Antibody recognition of a helical surface on the antitoxin HigA

The binder covers a largely helical patch on a bacterial HigA family addiction module antidote protein, where acidic and polar side chains lie beside nonpolar ones and exposed backbone. The binder is an antibody Fv. All structures and outcomes here are computed, with each verdict resting on a predicted interface and none on an experiment.

Target sequence: MTTEQLTSIHPGEILLEDFIKQLGVSQYRLCKDISVQPRRINQIVRGERSITAETALRLSRYFGTSDRSWLNLNSL

Starting Fv: VH: QVQLVQSGAEVKKPGASVKVSCKAFGYNFTVGMMHWVRQAPGQGLEWVGWIFPHRDMTRYAQKFQGRVTMTRDTSISTAYMELSRLRSDDTAVYYCARTSEERGSRIESWGQGTMVTVSS VL: DIQMTQSPSSVSASVGDRVTIACQASQYISYMLNWYQQRPGKAPQLLIYKASNLHSGVPSRFSGSGSGTDFTLTINSLQPEDFATYYCQQHSELPITFGGGTKLEIK

A model of the two together, with the target as the first chain:
């Protein structure tokens, strides 16, 4: 087994586990608050869709993260 | 370096309130969550709640609902926890602790703790 | 609420020993478990996140394993500075909850 720091980080897993769950908000409520279709967020969380630049900016504004944090995750 | 500096020790009588402050240094205070965790003498860690400064959202453990209020002043990068109607079993060290900017599940930095003693 | 049960509550061991601490969740939490070390008179410090990942600066003699409901913290080749209390903590759902702690005494 290789070192844990080399483990791939899925953008949807980070969104779900490190942000949505930690705030205790539903995916539906998040989508409503950032004006993004629920299907888009659901697909991102499930690993079926990458995060577009527009969605990344909306997530950054909602969570208070830097504008680049979500875009950097896409390149993984 | 991330540093959390808490206000000094407090001695209170039952029925009073206490407000503990936690001043943040070395990171963007609005990013991530600030947790409050307490530890009674000789006991384990007990989660009190968190505040998400960016959206001024809070969550409290059910045990503290109605007695705790968590606030923040982003202009001075400071979080506050106020606990009212104090009882002797509220005697504990109260810690603030922050999550990282990118990993909200990971509590990475802790304040030095504030001893609150409730005695008649 | 998810109850976290640690065992043993205390353990005595010698420098150089291998110590294993267990943590059990009352329901499935996947890998959503952190471990903390608290030295006497100090704030807790993060050791391990997501069950098995060492936090920056943590010596490699510490390791975590497990998933689901059963988790283990292992300290290989115990050192004098490892005298502390260890806590597990789940972050699968709110409220976050801690185990009761395991006090490690060095003899």
């Amino acid at each position: 087994m290789t070192t844990e720091q080399l483990t791939s980080i899925h953008p949807g897993e980070i969104l779900l586990e490190d942000f949505i769950k930690q705030l205790g908000v539903s995916q539906y409520r998040l989508c409503k608050d950032i004006s993004v279709q629920p299907r888009r967020i659901n697909q991102i969380v499930r690993g079926e869709r990458s995060i577009t630049a527009e969605t990344a900016l909306r997530l950054s504004r909602y969570f208070g993260t830097s504008d680049r944090s979500w875009l950097n995750l896409n390149s993984l | 370096q991330v540093q959390l500096v808490q206000s000094g020790a407090e001695v209170k009588k039952p029925g009073a309130s206490v407000k503990v402050s936690c001043k943040a240094f070395g990171y963007n205070f609005t990013v991530g969550m600030m947790h409050w965790v307490r530890q009674a003498p000789g006991q384990g860690l007990e989660w009190v709640g968190w505040i998400f400064p960016h959206r001024d959202m809070t969550r409290y453990a059910q045990k503290f609902q109605g007695r705790v209020t968590m606030t923040r002043d982003t202009s001075i990068s400071t979080a506050y926890m106020e606990l009212s109607r104090l009882r002797s079993d509220d005697t504990a060290v109260y810690y603030c602790a922050r999550t990282s900017e990118e990993r909200g599940s990971r509590i990475e930095s802790w304040g030095q703790g504030t001893m609150v003693t409730v005695s008649s | 609420d998810i109850q976290m049960t640690q065992s043993p509550s205390s353990v005595s061991a010698s420098v150089g020993d291998r110590v294993t601490i267990a943590c059990q969740a009352s329901q499935y939490i996947s890998y959503m478990l952190n471990w903390y070390q608290q030295r006497p008179g100090k704030a807790p410090q993060l050791l391990i996140y997501k069950a098995s990942n060492l936090h920056s600066g943590v010596p490699s003699r510490f390791s975590g394993s497990g998933s689901g409901t059963d988790f283990t913290l292992t300290i290989n080749s115990l050192q004098p500075e490892d005298f502390a209390t260890y806590y597990c903590q789940q972050h699968s759902e709110l409220p976050i909850t801690f185990g009761g702690g395991t006090k490690l005494e060095i003899k």

Binder residues carry the prefix H: (heavy chain) or L: (light chain), and target residues have none. Numbering runs sequentially along each chain and follows no antibody scheme.

At the outset, CDR-H2 lies against Leu23 and the stretch from Arg61 to Gly64. CDR-H3 meets Asp18 and Gln22, and L:Lys50 forms a salt bridge with Asp18. Each mutant is made from, and compared with, the parent sequence, meaning the best design so far.

1. H:Arg103 to Ser is favored by the calculation. The arginine, in CDR-H3, only rests against Asp18, whereas serine both touches it and hydrogen bonds to it. A short hydroxyl side chain plausibly suits the nearby carboxylate, although the hydrogen bonds from H:His54 to the Tyr62 backbone and from the H:Ser105 backbone to Asp18 are lost. This mutant becomes the parent sequence.

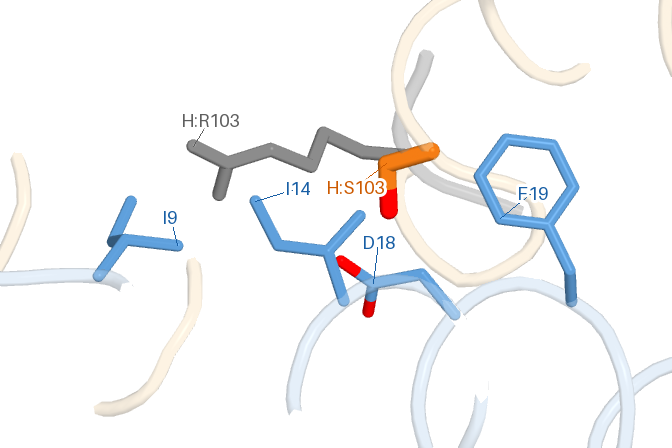
H:Arg103 to Ser near Ile14, Asp18 and Phe19, with the old side chain gray, the new one orange and target residues blue. Only one of the repeated predictions is pictured each time, with dashes for its possible hydrogen bonds; some don't hold up in repeat predictions, and the text doesn't count them.

2. H:Phe52 to Gln is strongly disfavored. In the parent sequence, this CDR-H2 ring lies against Leu23 and Phe63. The glutamine cannot be placed reliably, so its contacts are unknown, but a polar amide is probably a poor partner for these nonpolar side chains.

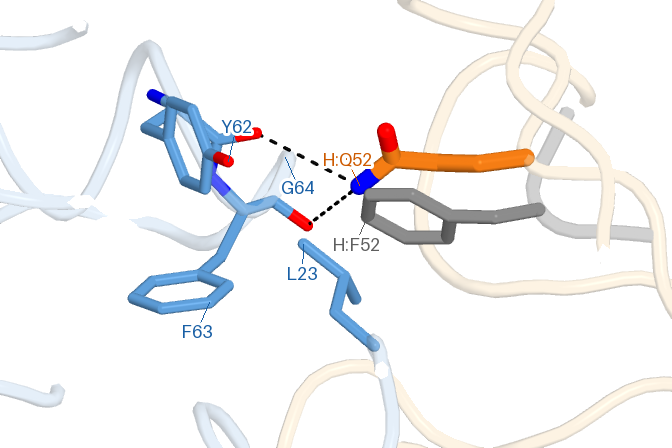
H:Phe52 to Gln, with Leu23, Tyr62, Phe63 and Gly64.

3. With H:Phe52 to Leu, the mutant is disfavored. Leucine preserves the nonpolar character but only grazes Leu23, Tyr62 and Phe63. Elsewhere, H:Arg59 settles against Gly24 and H:Ser103 loses its hydrogen bond to Asp18. The site appears to need the reach and broad face of the ring as well as its hydrophobicity, and phenylalanine stays.

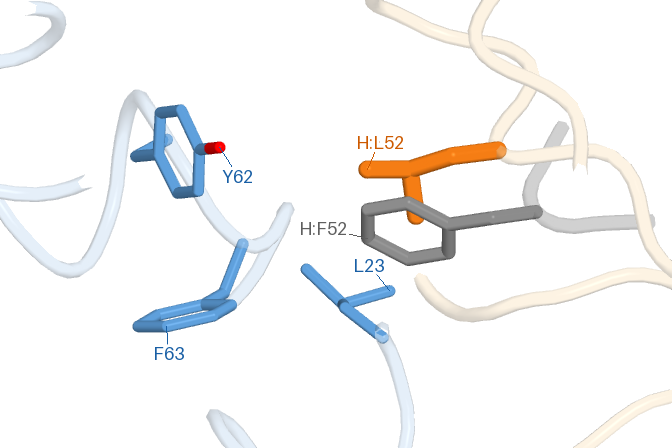
H:Phe52 to Leu, with Leu23, Tyr62 and Phe63.

4. The replacement H:Arg55 to Tyr, also in CDR-H2, is heavily disfavored. Arginine lies against Tyr62, while the model finds no dependable position for the tyrosine. A rigid ring may fit badly where a flexible chain can adapt, but there are no new contacts to confirm this.

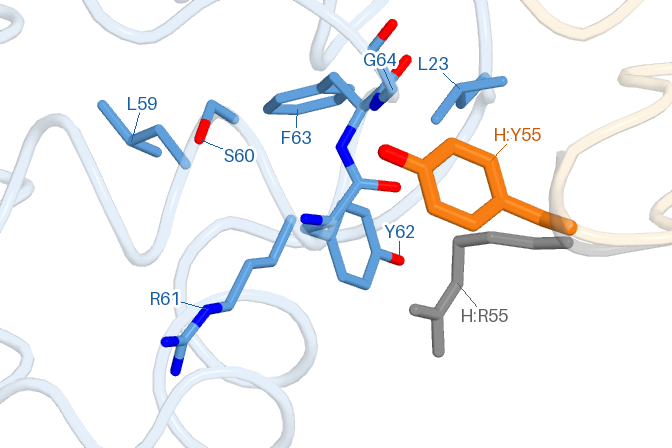
H:Arg55 to Tyr, laid onto the pose of the parent sequence, with Leu23 and Leu59 through Gly64.

5. H:Gly104 to Phe is strongly favored. Glycine at this CDR-H3 position offers only a main-chain hydrogen bond to the Asp18 backbone. Phenylalanine keeps that bond and lays its ring against Phe19, Gln22, Leu23 and Phe63. The gain most likely comes from burying more of the nonpolar patch that H:Phe52 already touches. The replacement is carried forward.

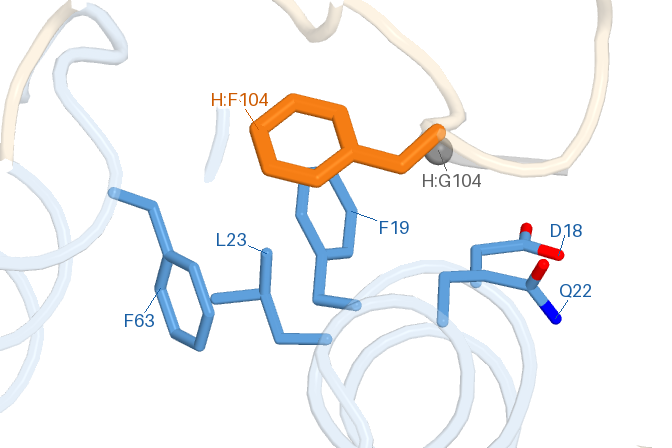
H:Gly104 to Phe, with Asp18, Phe19, Gln22, Leu23 and Phe63.

6. H:Arg59 to Gln leaves the calculation indifferent. The CDR-H2 arginine hydrogen bonds to the backbone of Leu23 and Gly24, whereas glutamine merely brushes Leu23. Those bonds seem to add little, perhaps because water can serve the same backbone groups. The parent sequence keeps arginine.

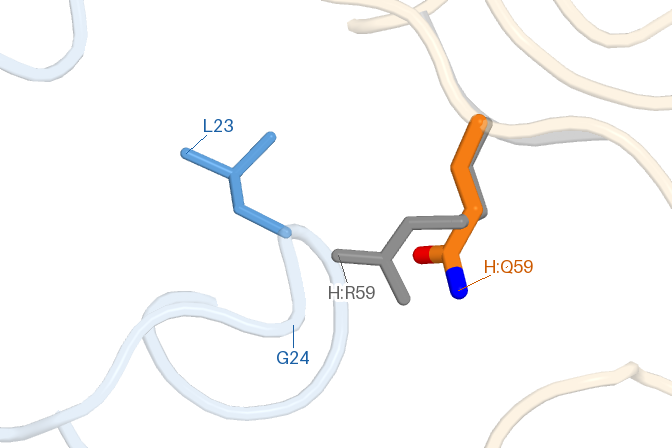
H:Arg59 to Gln, with Leu23 and Gly24.

7. Made together, H:His54 to Phe and H:Ser105 to Tyr are strongly disfavored. Phenylalanine lies along Arg61 to Gly64, but its ring cannot make the histidine's hydrogen bonds to the backbone of Arg61 and Gly64. Tyrosine touches Asp18 and Gln22 without the serine's bond to Asp18. H:Ser103 also loses its bond to Asp18, and H:Met33 its contact with Gln22. Trading hydrogen bonds for bulk is the likely fault, though the cost cannot be divided between the replacements.

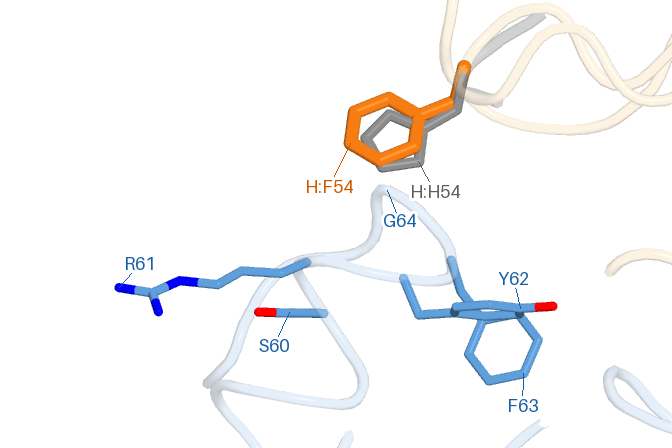
H:His54 to Phe, with Ser60 through Gly64.

8. H:His54 to Asn is disfavored by the calculation. Asparagine still hydrogen bonds to target backbone, now at Arg61 and Tyr62, but lacks the imidazole's close fit against Phe63 and Gly64. H:Phe52 gains contact with Tyr62, while H:Ser105 loses its bond to Asp18. Histidine probably suits this site because it combines polar atoms with a flat ring, and it is retained.

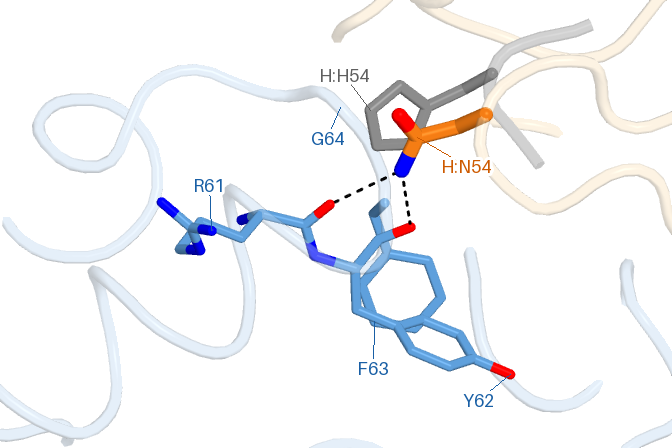
H:His54 to Asn, with Arg61 through Gly64.

9. The pair H:Met33 to Leu and H:Arg59 to Tyr is favored. In CDR-H1, leucine keeps the methionine's contact with Leu23 and gives up that with Gln22. Tyrosine only skims Leu23 and forfeits the arginine's bonds to target backbone. The contacts do not explain the gain, and neither replacement is tested alone. Both enter the parent sequence.

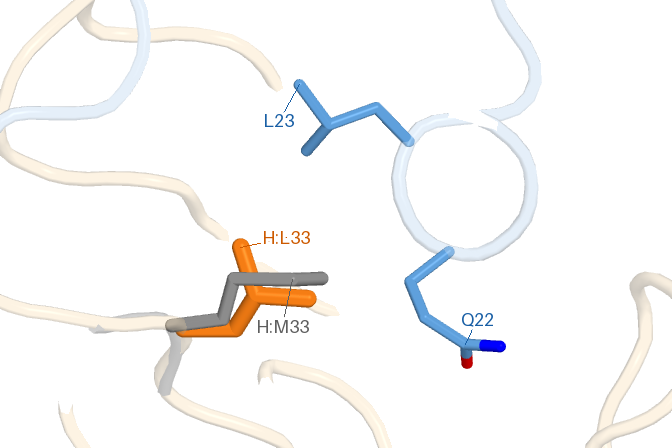
H:Met33 to Leu, with Gln22 and Leu23.

10. Combining H:Phe104 to Ser with L:Leu94 to Ser gives a strongly disfavored mutant. H:Ser104 retains the main-chain bond to Asp18 and touches Gln22, but no longer reaches Phe19, Leu23 or Phe63. In CDR-L3, faint contact with Lys21 through Gly24 shrinks to Gln22 alone. New contacts, H:Met57 against Leu23 and a hydrogen bond from H:Glu101 to Ser69, do not compensate. Loss of the ring is probably the main cost, given mutant 5, although the light-chain change may contribute.

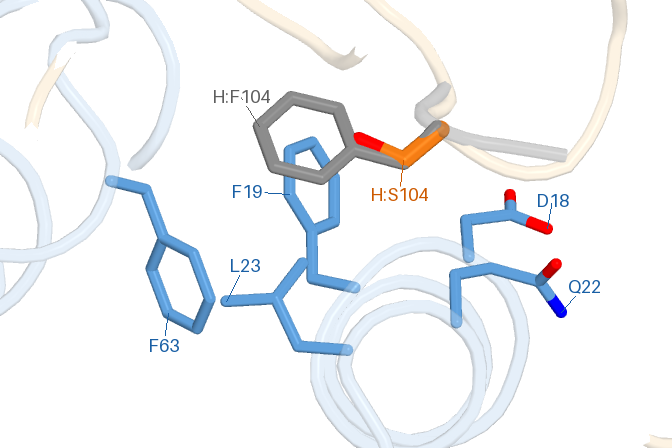
H:Phe104 to Ser, with Asp18, Phe19, Gln22, Leu23 and Phe63.

11. H:Ser103 to Arg, a return to the starting residue, is essentially neutral. In place of the serine's hydrogen bond, arginine now forms a salt bridge with Asp18 and lies against both it and Ile14, while H:Ser105 also comes to rest against Asp18. The starting arginine makes no such bridge, so the advantage of serine in mutant 1 seems to depend on the surrounding sequence. Serine remains in the parent sequence.

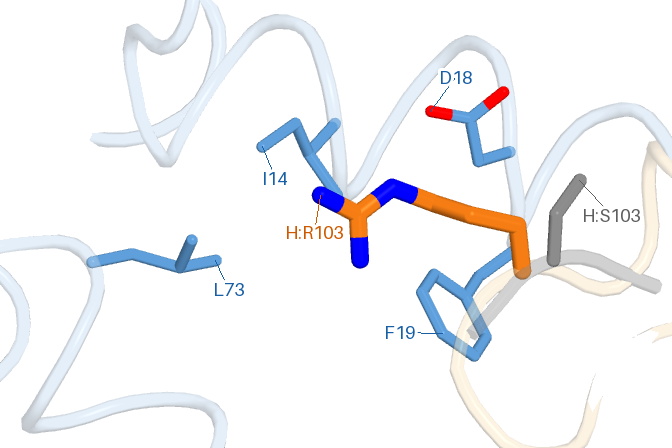
H:Ser103 to Arg, with Ile14, Asp18, Phe19 and Leu73.

12. H:His54 to Asn with H:Phe104 to Gly is heavily disfavored. Asparagine bonds to the backbone of Arg61 and Tyr62, and glycine to that of Asp18, but the packing of both rings is gone, including their shared contact with Phe63. H:Val31 now touches Gly64, H:Leu33 touches Gln22, and H:Arg55 forms a salt bridge with Asp33. These additions apparently cannot replace the lost packing, in keeping with mutants 5 and 8.

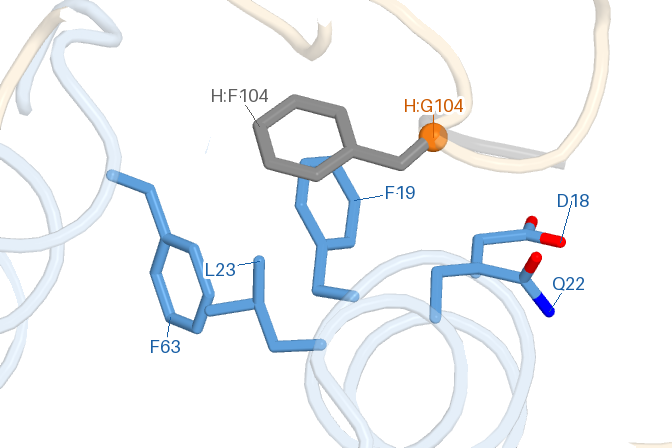
H:Phe104 to Gly, with Asp18, Phe19, Gln22, Leu23 and Phe63.

13. When H:His54 to Asn is paired with L:His91 to Tyr, the mutant is disfavored. Asparagine again bonds to the backbone of Arg61 and Tyr62 while leaving Phe63 and Gly64. In CDR-L3, tyrosine keeps the hydrogen bond from its main chain to Gln22 and also leans on that residue, and H:Val31 gains contact with Gly64. The result resembles mutant 8, suggesting that asparagine carries the cost and tyrosine does not offset it.

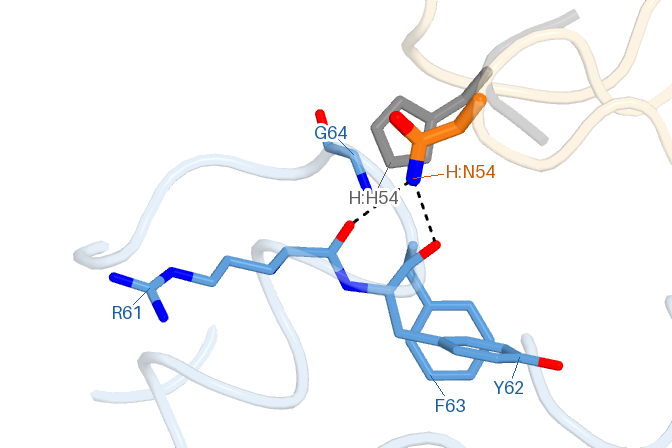
H:His54 to Asn, with Arg61, Tyr62, Phe63 and Gly64.

14. H:Phe52 to Leu together with H:Phe104 to Gly is strongly disfavored by the calculation. Leucine makes only glancing contact with Leu23, Tyr62 and Phe63, glycine keeps just its main-chain bond to Asp18, and H:His54 loses touch with Phe63. Much of the cover over Leu23 and Phe63 is removed at once, which probably accounts for the large penalty.

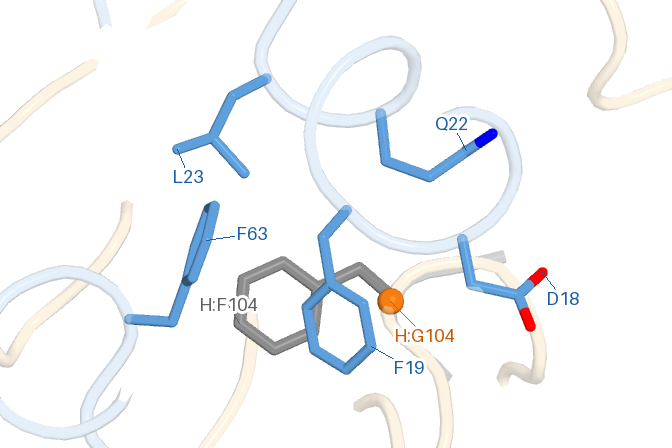
H:Phe104 to Gly, beside Asp18, Phe19, Gln22, Leu23 and Phe63.

15. L:Tyr31 to Leu makes no appreciable difference. The CDR-L1 tyrosine hydrogen bonds to Glu13, whereas leucine has no consistent contact with the target. The bond appears dispensable, perhaps because it lies at the solvated rim. The parent sequence is unchanged.

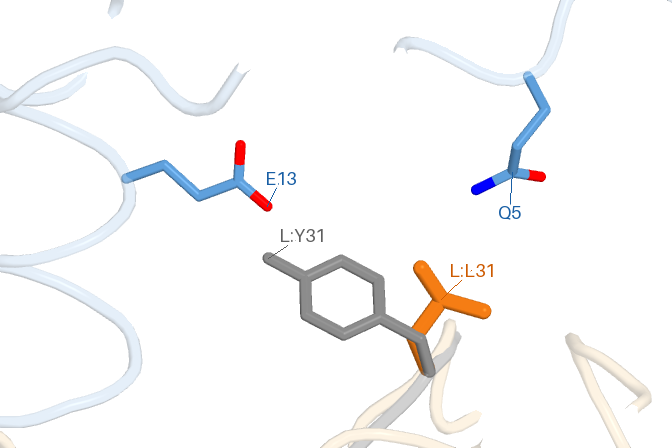
L:Tyr31 to Leu, with Gln5 and Glu13.

The best design overall is mutant 9, which carries H:Met33 to Leu, H:Arg59 to Tyr, H:Arg103 to Ser and H:Gly104 to Phe. The calculation strongly favors it over the start and predicts its interface with confidence.

Final Fv: VH: QVQLVQSGAEVKKPGASVKVSCKAFGYNFTVGLMHWVRQAPGQGLEWVGWIFPHRDMTYYAQKFQGRVTMTRDTSISTAYMELSRLRSDDTAVYYCARTSEESFSRIESWGQGTMVTVSS VL: DIQMTQSPSSVSASVGDRVTIACQASQYISYMLNWYQQRPGKAPQLLIYKASNLHSGVPSRFSGSGSGTDFTLTINSLQPEDFATYYCQQHSELPITFGGGTKLEIK

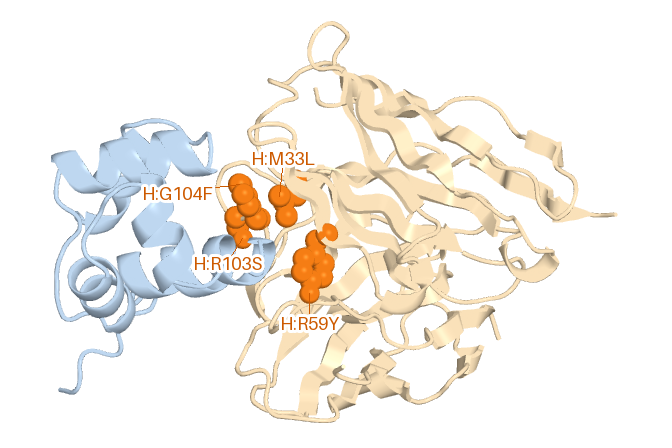
The whole final complex, with the target pale blue, the binder pale orange and the side chains that differ from the start as orange spheres.

Against this target, the predictions favor aromatic cover of the patch formed by Phe19, Leu23 and Phe63, supplied by H:Phe52 and H:Phe104. Beside it, they favor H:His54, which both packs and hydrogen bonds to target backbone, and H:Arg55 over tyrosine against Tyr62. Asp18 is met by polar partners: H:Ser105, L:Lys50 and, in the final setting, either serine or arginine at H:103. H:Trp50 also engages Gln22 and Leu23, though neither it nor L:Lys50 is varied. The hydrogen bonds of H:Arg59 and L:Tyr31 can be given up at little predicted cost. What the predictions advise against is replacing the central rings with smaller or polar side chains, or exchanging the hydrogen-bonding residues at H:54 and H:105 together for bulkier aromatics.